The target is the phosphocarrier protein HPr from Treponema pallidum.

Target sequence: MVVKTVRVLNRAGVHARPAALIVQAASRFDSKIMLVRDTIRVNAKSIMGVMAMAAGCGSELELVVEGPDEVAALSAIERLFQNKFEEE

Starting nanobody, numbered sequentially along the chain: EVQLVESGGGLVQPGRSLTLSCAASGFTYSDTFYGWYRQAPGKQRELVAAINDRETAYIDSVRGRFTISRDNAKNSIYLQMNSLRPEDTALYYCARVDVNLPTGSVTEYWGQGTQVTVSS

Here is the predicted structure of the unmutated complex.
Amino acid sequence: MVVKTVRVLNRAGVHARPAALIVQAASRFDSKIMLVRDTIRVNAKSIMGVMAMAAGCGSELELVVEGPDEVAALSAIERLFQNKFEEE
Amino acid sequence: EVQLVESGGGLVQPGRSLTLSCAASGFTYSDTFYGWYRQAPGKQRELVAAINDRETAYIDSVRGRFTISRDNAKNSIYLQMNSLRPEDTALYYCARVDVNLPTGSVTEYWGQGTQVTVSS
């Protein structure tokens, strides 16, 4: 299991397009991928879950990954946050 | 053509209930969902609840108080809002979000909104 803090850096936050990018990337991996904010835990492979997290700009999330490809999965999802989901 | 028409908003006292309705039309992709969003004065529009053919989801501030449901025969999406609070005051929008995961494309369709005001 690997855990890392990620931050929402794009101005619009995790709206539908960033959520779709997260789900698309997460779905390539066999590992369980969770995004955690306070008491909210969502499956990063679920568009409904990621949308319901309602993470705005500046939000900090825990990225929790456990599985056979957990290091690669963590890196791929972290990169989306670092690149601001290709948005301003 | 996708069209969304909300109804059911109004002025209610704190603690009361309202049911919002959304008449929706159009095709559904496998990763399409419908959602209720709200926008309070001076704030960004935020998701409230969402539904697809498999599951429902809620933001934390409404969980346990609001229920989203769908009637496929009537092409309608509902939001039952119980135990309303002044902070629930907002313009409520029905939305359809079409997601194409292979391409990452997202298309959003919005209604005109229905006002909900919770005040003594």
């Amino acid at each position: 299991m690997v855990v890392k803090t990620v931050r929402v850096l794009n101005r619009a936050g995790v709206h539908a397009r960033p959520a779709a990018l997260i789900v698309q990337a997460a779905s390539r991996f066999d590992s369980k991928i969770m995004l955690v904010r306070d008491t909210i835990r969502v499956n990063a492979k679920s568009i409904m879950g990621v949308m319901a997290m309602a993470a705005g700009c500046g939000s900090e999330l825990e990225l929790v990954v456990e599985g056979p490809d957990e290091v690669a999965a963590l890196s791929a999802i972290e990169r989306l946050f670092q690149n601001k989901f290709e948005e301003e | 053509e996708v069209q969304l028409v909300e109804s059911g908003g109004g002025l209610v006292q704190p603690g009361r209930s309202l049911t919002l309705s959304c008449a929706a039309s159009g095709f559904t992709y496998s990763d399409t969902f419908y959602g209720w969003y709200r926008q309070a004065p001076g704030k960004q529009r935020e998701l409230v609840a969402a539904i697809n053919d498999r599951e429902t989801a809620y933001i934390d501030s409404v969980r346990g108080r609001f229920t989203i449901s769908r009637d496929n025969a009537k092409n309608s999406i509902y939001l039952q809002m119980n135990s309303l609070r002044p902070e629930d005051t907002a313009l409520y929008y029905c939305a359809r979000v079409d997601v194409n995961l292979p391409t990452g494309s997202v298309t959003e369709y919005w209604g005109q909104g229905t006002q909900v005001t919770v005040s003594s």

All structures here are predicted, and every binding outcome is computed from their interfaces rather than measured.

Problem: The binder's CDR1 residues Tyr29 and Asp31 make no lasting contact with the target. What does Tyr29Ser + Asp31Asn do?

Solution: Predicted affinity falls, so the start remains the running best. Neither new residue engages the target, but contacts shift elsewhere: among other changes, binder Val106 leaves target Arg17, and a backbone hydrogen bond to target Gln24 passes from binder Leu101 to Thr103. The effect may be indirect, through loop shape.

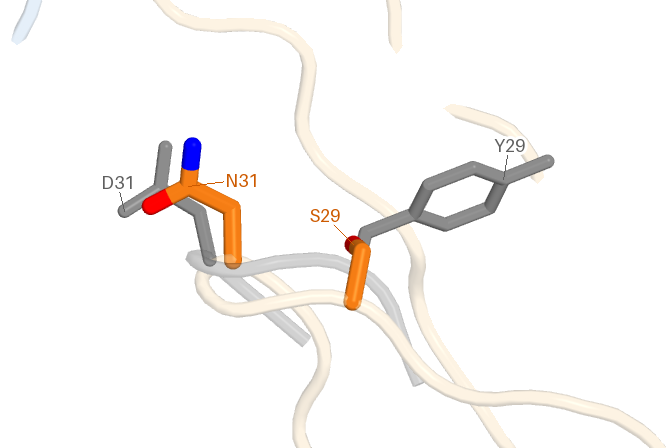
Tyr29Ser + Asp31Asn, with old side chains gray and new ones orange; target residues, blue in close-ups, are too distant to appear here. Here and below, any dashes link polar atoms that lie close in one sampled model; some don't hold up in repeat predictions, and the text doesn't count them.

Problem: Gly104, in the binder's CDR3, only grazes Ala20 and Gln24 on a target helix. How does Gly104Ala fare?

Solution: The swap is predicted to be slightly beneficial and is carried forward. Ala104 rests against target Ala20, Leu21 and Gln24, and its backbone hydrogen-bonds to Arg17. The added methyl probably fills a small space against the helix and may steady the loop.

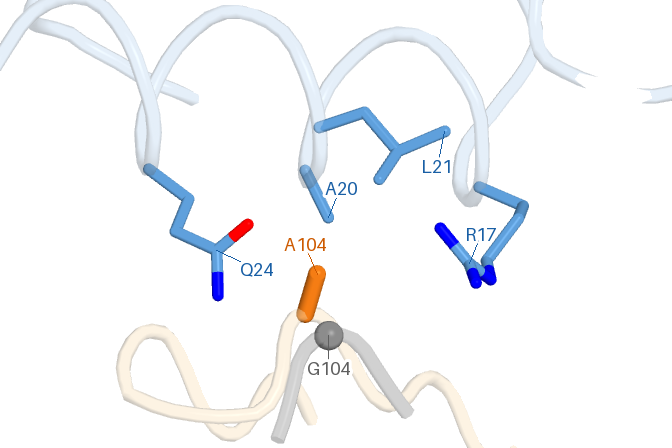
Gly104Ala beside target Arg17, Ala20, Leu21 and Gln24.

Problem: Binder Val97, in CDR3, just brushes target Ala16. What follows from Val97Ile?

Solution: Computed binding holds level, and Val97 stays. The longer isoleucine still only brushes Ala16, which may explain the indifference, and contacts gained and lost elsewhere bring no net benefit.

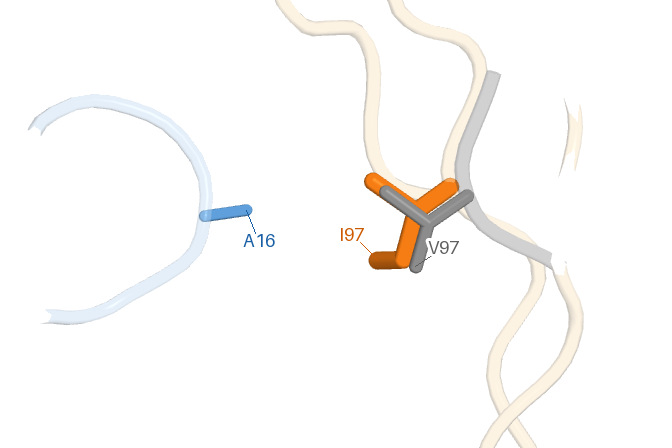
Val97Ile with target Ala16.

Problem: The binder's CDR2 residue Asn52 lies against target Met48, while Thr107 in CDR3 has no stable partner. What about Asn52Asp + Thr107Ala?

Solution: This step is predicted to be neutral and is not kept. Asp52, similar in shape to asparagine, preserves the Met48 contact, and Ala107 stays unengaged. Binder Ala104 loses its hydrogen bond to target Arg17 and its contact with Ala20 at no evident cost.

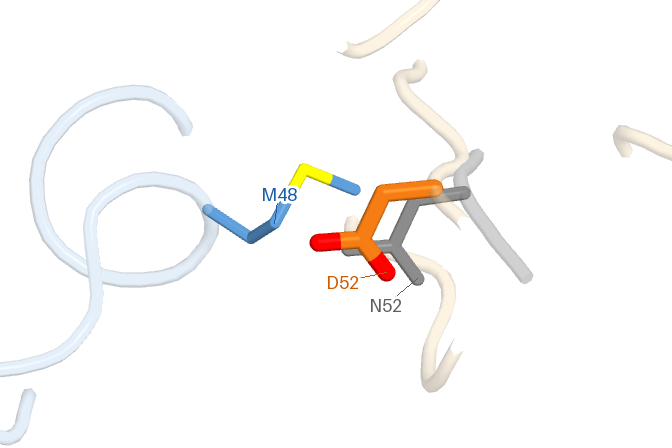
Asn52Asp with target Met48.

Problem: Binder Ala104 touches target Arg17, Ala20, Leu21 and Gln24, whereas binder Thr107 touches nothing consistently. What happens with Ala104Gly + Thr107Tyr?

Solution: Predicted affinity falls sharply, and the running best stands. The binder can no longer be placed reliably, so its new contacts cannot be read. Adding the methyl at 104 helps only slightly, which suggests that the bulky tyrosine, or the combination, contributes to so large a loss.

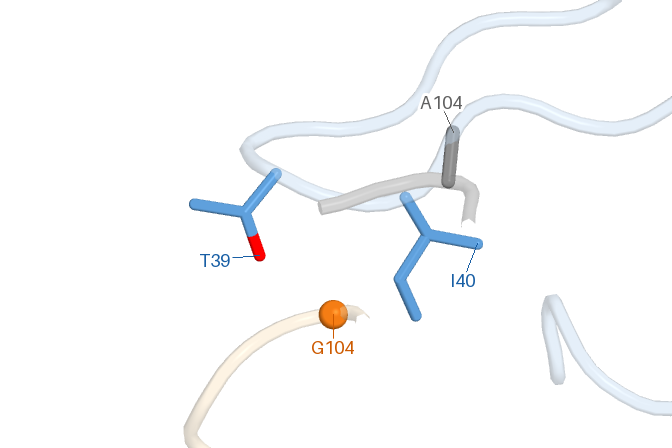
Ala104Gly, with the old binder overlaid on the new pose, near target Thr39 and Ile40.

Problem: In the binder, Phe33 of CDR1 presses on target Met48 and Met51, and Arg54 of CDR2 has no persistent contact. How does Phe33Met + Arg54Val compare?

Solution: Computed binding goes up slightly, and both swaps join the running best. Met33 meets the same two methionines, while Val54 remains unengaged. A flexible side chain may settle better into this hydrophobic helical patch, but neither swap can be credited alone.

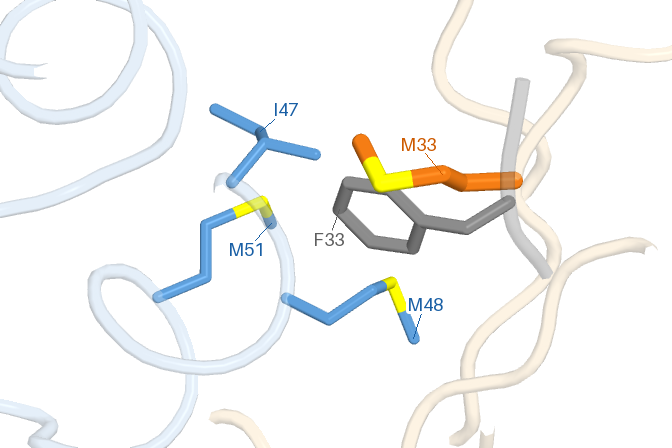
Phe33Met with target Ile47, Met48 and Met51.

Problem: Binder Glu55, in CDR2, hydrogen-bonds to target Ser46 and leans on Met48; binder Ala104 contacts target Arg17, Ala20 and Leu21. What does Glu55Ile + Ala104Asp do?

Solution: The pair is predicted to be strongly deleterious and is dropped. No trustworthy binding arrangement emerges. Isoleucine cannot form a side-chain hydrogen bond, and aspartate brings a charge to a mostly nonpolar spot, so either could be responsible.

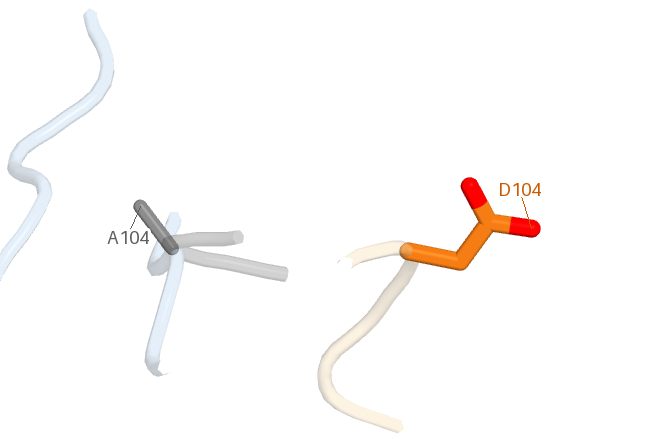
Ala104Asp, with the old binder overlaid on the new pose and no target residue near enough to draw.

Problem: Binder Met33 sits against target Met48 and Met51, while Ser105 in CDR3 lacks a regular partner. What is the effect of Met33Phe + Ser105Glu?

Solution: This step is expected to reduce affinity and is set aside. Phe33 contacts target Ile47 and both methionines, and Glu105 only skims target Arg17, despite their opposite charges. Arg17 gains a backbone hydrogen bond from binder Thr103 but loses binder Val106. The loop may be rearranged unfavorably, though the contacts do not settle the cause.

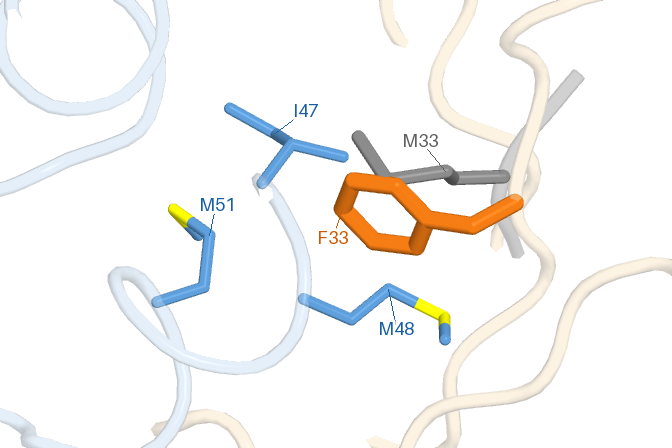
Met33Phe with target Ile47, Met48 and Met51.

Problem: The binder's CDR2 residue Ala50 contacts target Met48, and the backbone of Pro102 in CDR3 hydrogen-bonds to target Gln24. How does Ala50Val + Pro102His fare?

Solution: Predicted affinity rises greatly, making this the running best. Both positions keep their contacts, and binder Ala104 now rests on Gln24 again. Valine may fill the space beside Met48 more fully, and replacing proline may let CDR3 seat better; their shares cannot be separated.

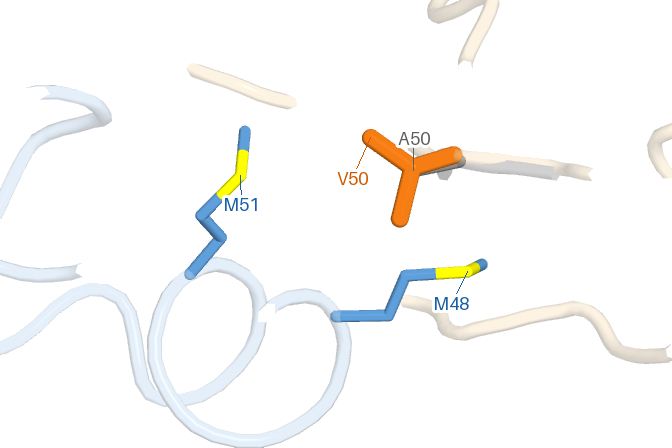
Ala50Val with target Met48 and Met51.

Problem: Binder His102 bonds through its backbone to target Gln24, and binder Ala104 engages target Arg17, Ala20, Leu21 and Gln24. What follows from His102Arg + Ala104Gly?

Solution: Computed binding goes down steeply, so neither swap is kept. Arg102 retains the backbone bond, but Gly104 loses Arg17 and hardly reaches the other three, while binder Leu101 slips off Ala20. Looser packing on the helix is a plausible cause, although arginine may also contribute.

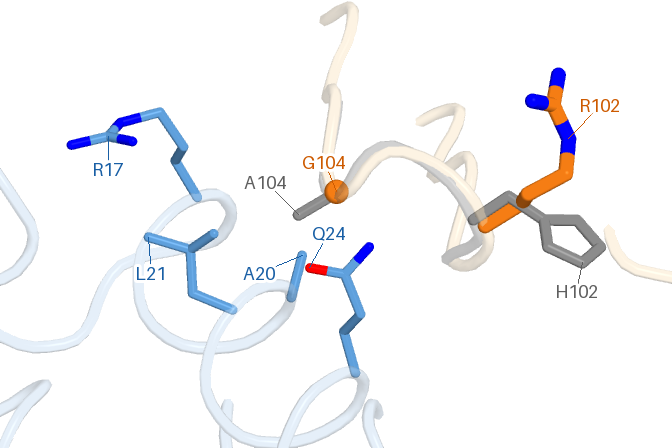
His102Arg + Ala104Gly with target Arg17, Ala20, Leu21 and Gln24.

Problem: In the binder's CDR2, Ile51 grazes target Met48, and Ile59 grazes target Ala52 and Ala54. What does Ile51Met + Ile59Val do?

Solution: The step is predicted to be harmless but no improvement, and the running best is unchanged. Met51 remains marginal, Val59 settles against Ala52, and binder Gln44 hydrogen-bonds to the backbone of target Arg11. These added contacts seem to matter little.

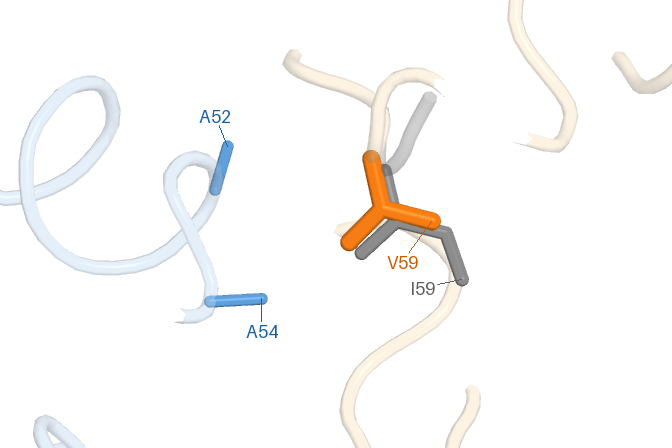
Ile59Val with target Ala52 and Ala54.

Problem: Binder Thr56, also in CDR2, makes glancing contact with target Met48. What happens with Thr56Tyr?

Solution: Predicted affinity is about the same, and Thr56 stays. The ring gets no better hold on Met48, so it probably adds little buried surface. Binder Ala104 again loses its hydrogen bond to target Arg17 without apparent penalty.

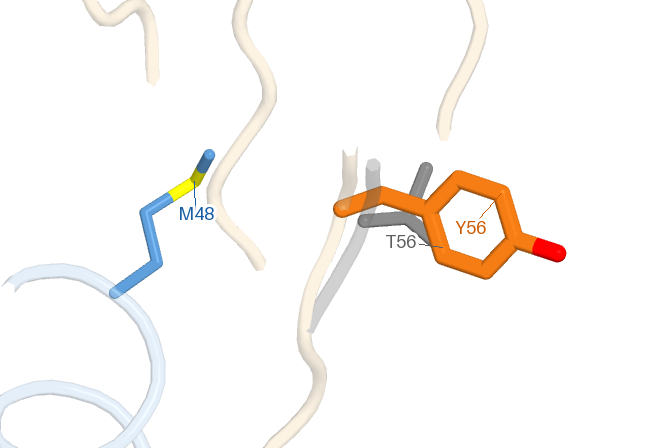
Thr56Tyr with target Met48.

Problem: Binder Met33 covers target Ile47, Met48 and Met51. Leu101 in CDR3 lies on target Ala20 and Val23, with a backbone hydrogen bond to Gln24. How does Met33Tyr + Leu101Met compare?

Solution: The pair is predicted to be harmful and is discarded. Met101 keeps leucine's contacts and adds packing against Gln24, but Tyr33 loses Met51. Elsewhere, some contacts form and binder Ala104 loses its bond to target Arg17. Tyrosine's hydroxyl may suit the hydrophobic patch poorly, though this step does not isolate it.

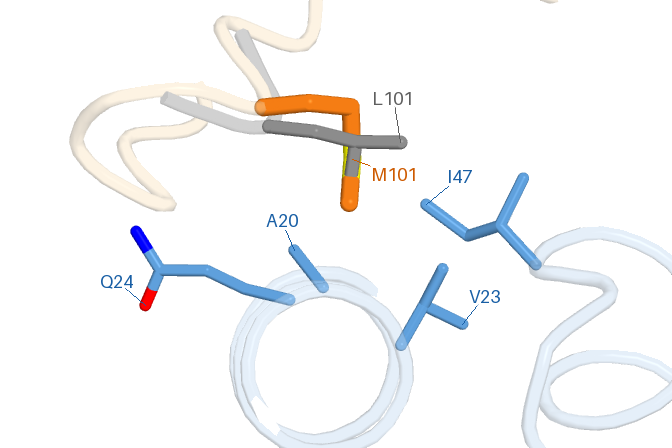
Leu101Met with target Ala20, Val23, Gln24 and Ile47.

Problem: In the binder's CDR3, Val99 scarcely reaches target Ala20, while Leu101 contacts target Ala20, Val23 and Gln24. What is the effect of Val99Tyr + Leu101Trp?

Solution: The swaps are expected to reduce affinity greatly and are left behind. Tyr99 lies against target Ala20 and Ile47 and hydrogen-bonds to the Ala20 backbone. However, Trp101 loses Ala20, and binder Ala104 loses its bond to target Arg17. Two large rings may crowd the loop out of its close fit.

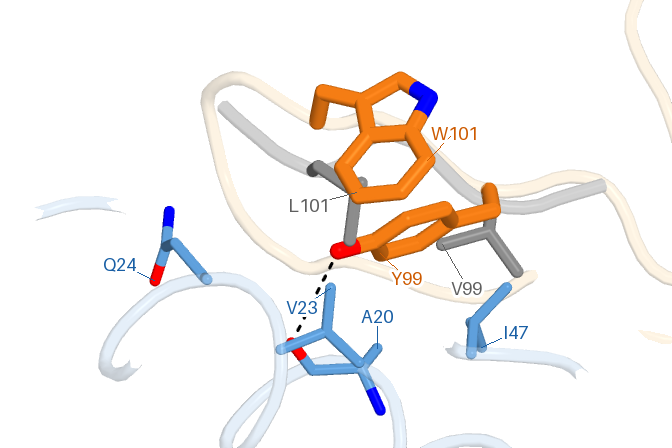
Val99Tyr + Leu101Trp with target Ala20, Val23, Gln24 and Ile47.

Problem: Binder Thr103, in CDR3, lightly touches target Gln24. What does Thr103Leu do?

Solution: Computed binding goes down, and Thr103 is retained. Leucine touches Gln24 just as lightly, so the contacts do not explain the loss.

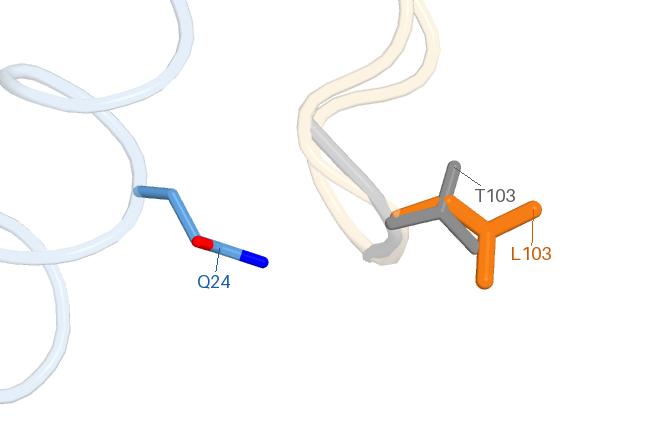
Thr103Leu with target Gln24.

The best design overall carries Phe33Met + Ala50Val + Arg54Val + Pro102His + Gly104Ala. Its interface is confidently modelled, and its predicted binding is far better than the start's.

Final sequence: EVQLVESGGGLVQPGRSLTLSCAASGFTYSDTMYGWYRQAPGKQRELVAVINDVETAYIDSVRGRFTISRDNAKNSIYLQMNSLRPEDTALYYCARVDVNLHTASVTEYWGQGTQVTVSS

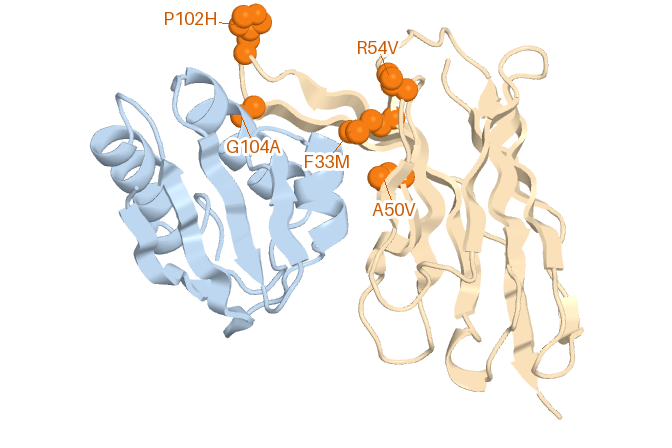
The final complex, with the target pale blue, the binder pale orange and side chains that differ from the start as orange spheres.

The predictions favor a binder that covers two helical patches. On the first, target Ile47, Met48 and Met51, they favor nonpolar side chains: binder Met33 and Val50, each introduced alongside another swap, together with framework Leu47. Binder Asn52, Glu55 and Ala57 also surround Met48, and framework Asp60 meets target Ile40 on a strand.

On the second patch, target Ala16 to Gln24, they favor a close-fitting CDR3. That means aliphatic Leu101 and Val106, backbone hydrogen bonds from 101 and His102 to target Gln24, and a small alanine at 104, the only swap predicted to help on its own. They disfavor leucine at 103 and, on the evidence of paired swaps, designs with glycine or aspartate at 104, tyrosine at 33, or large aromatics at both 99 and 101.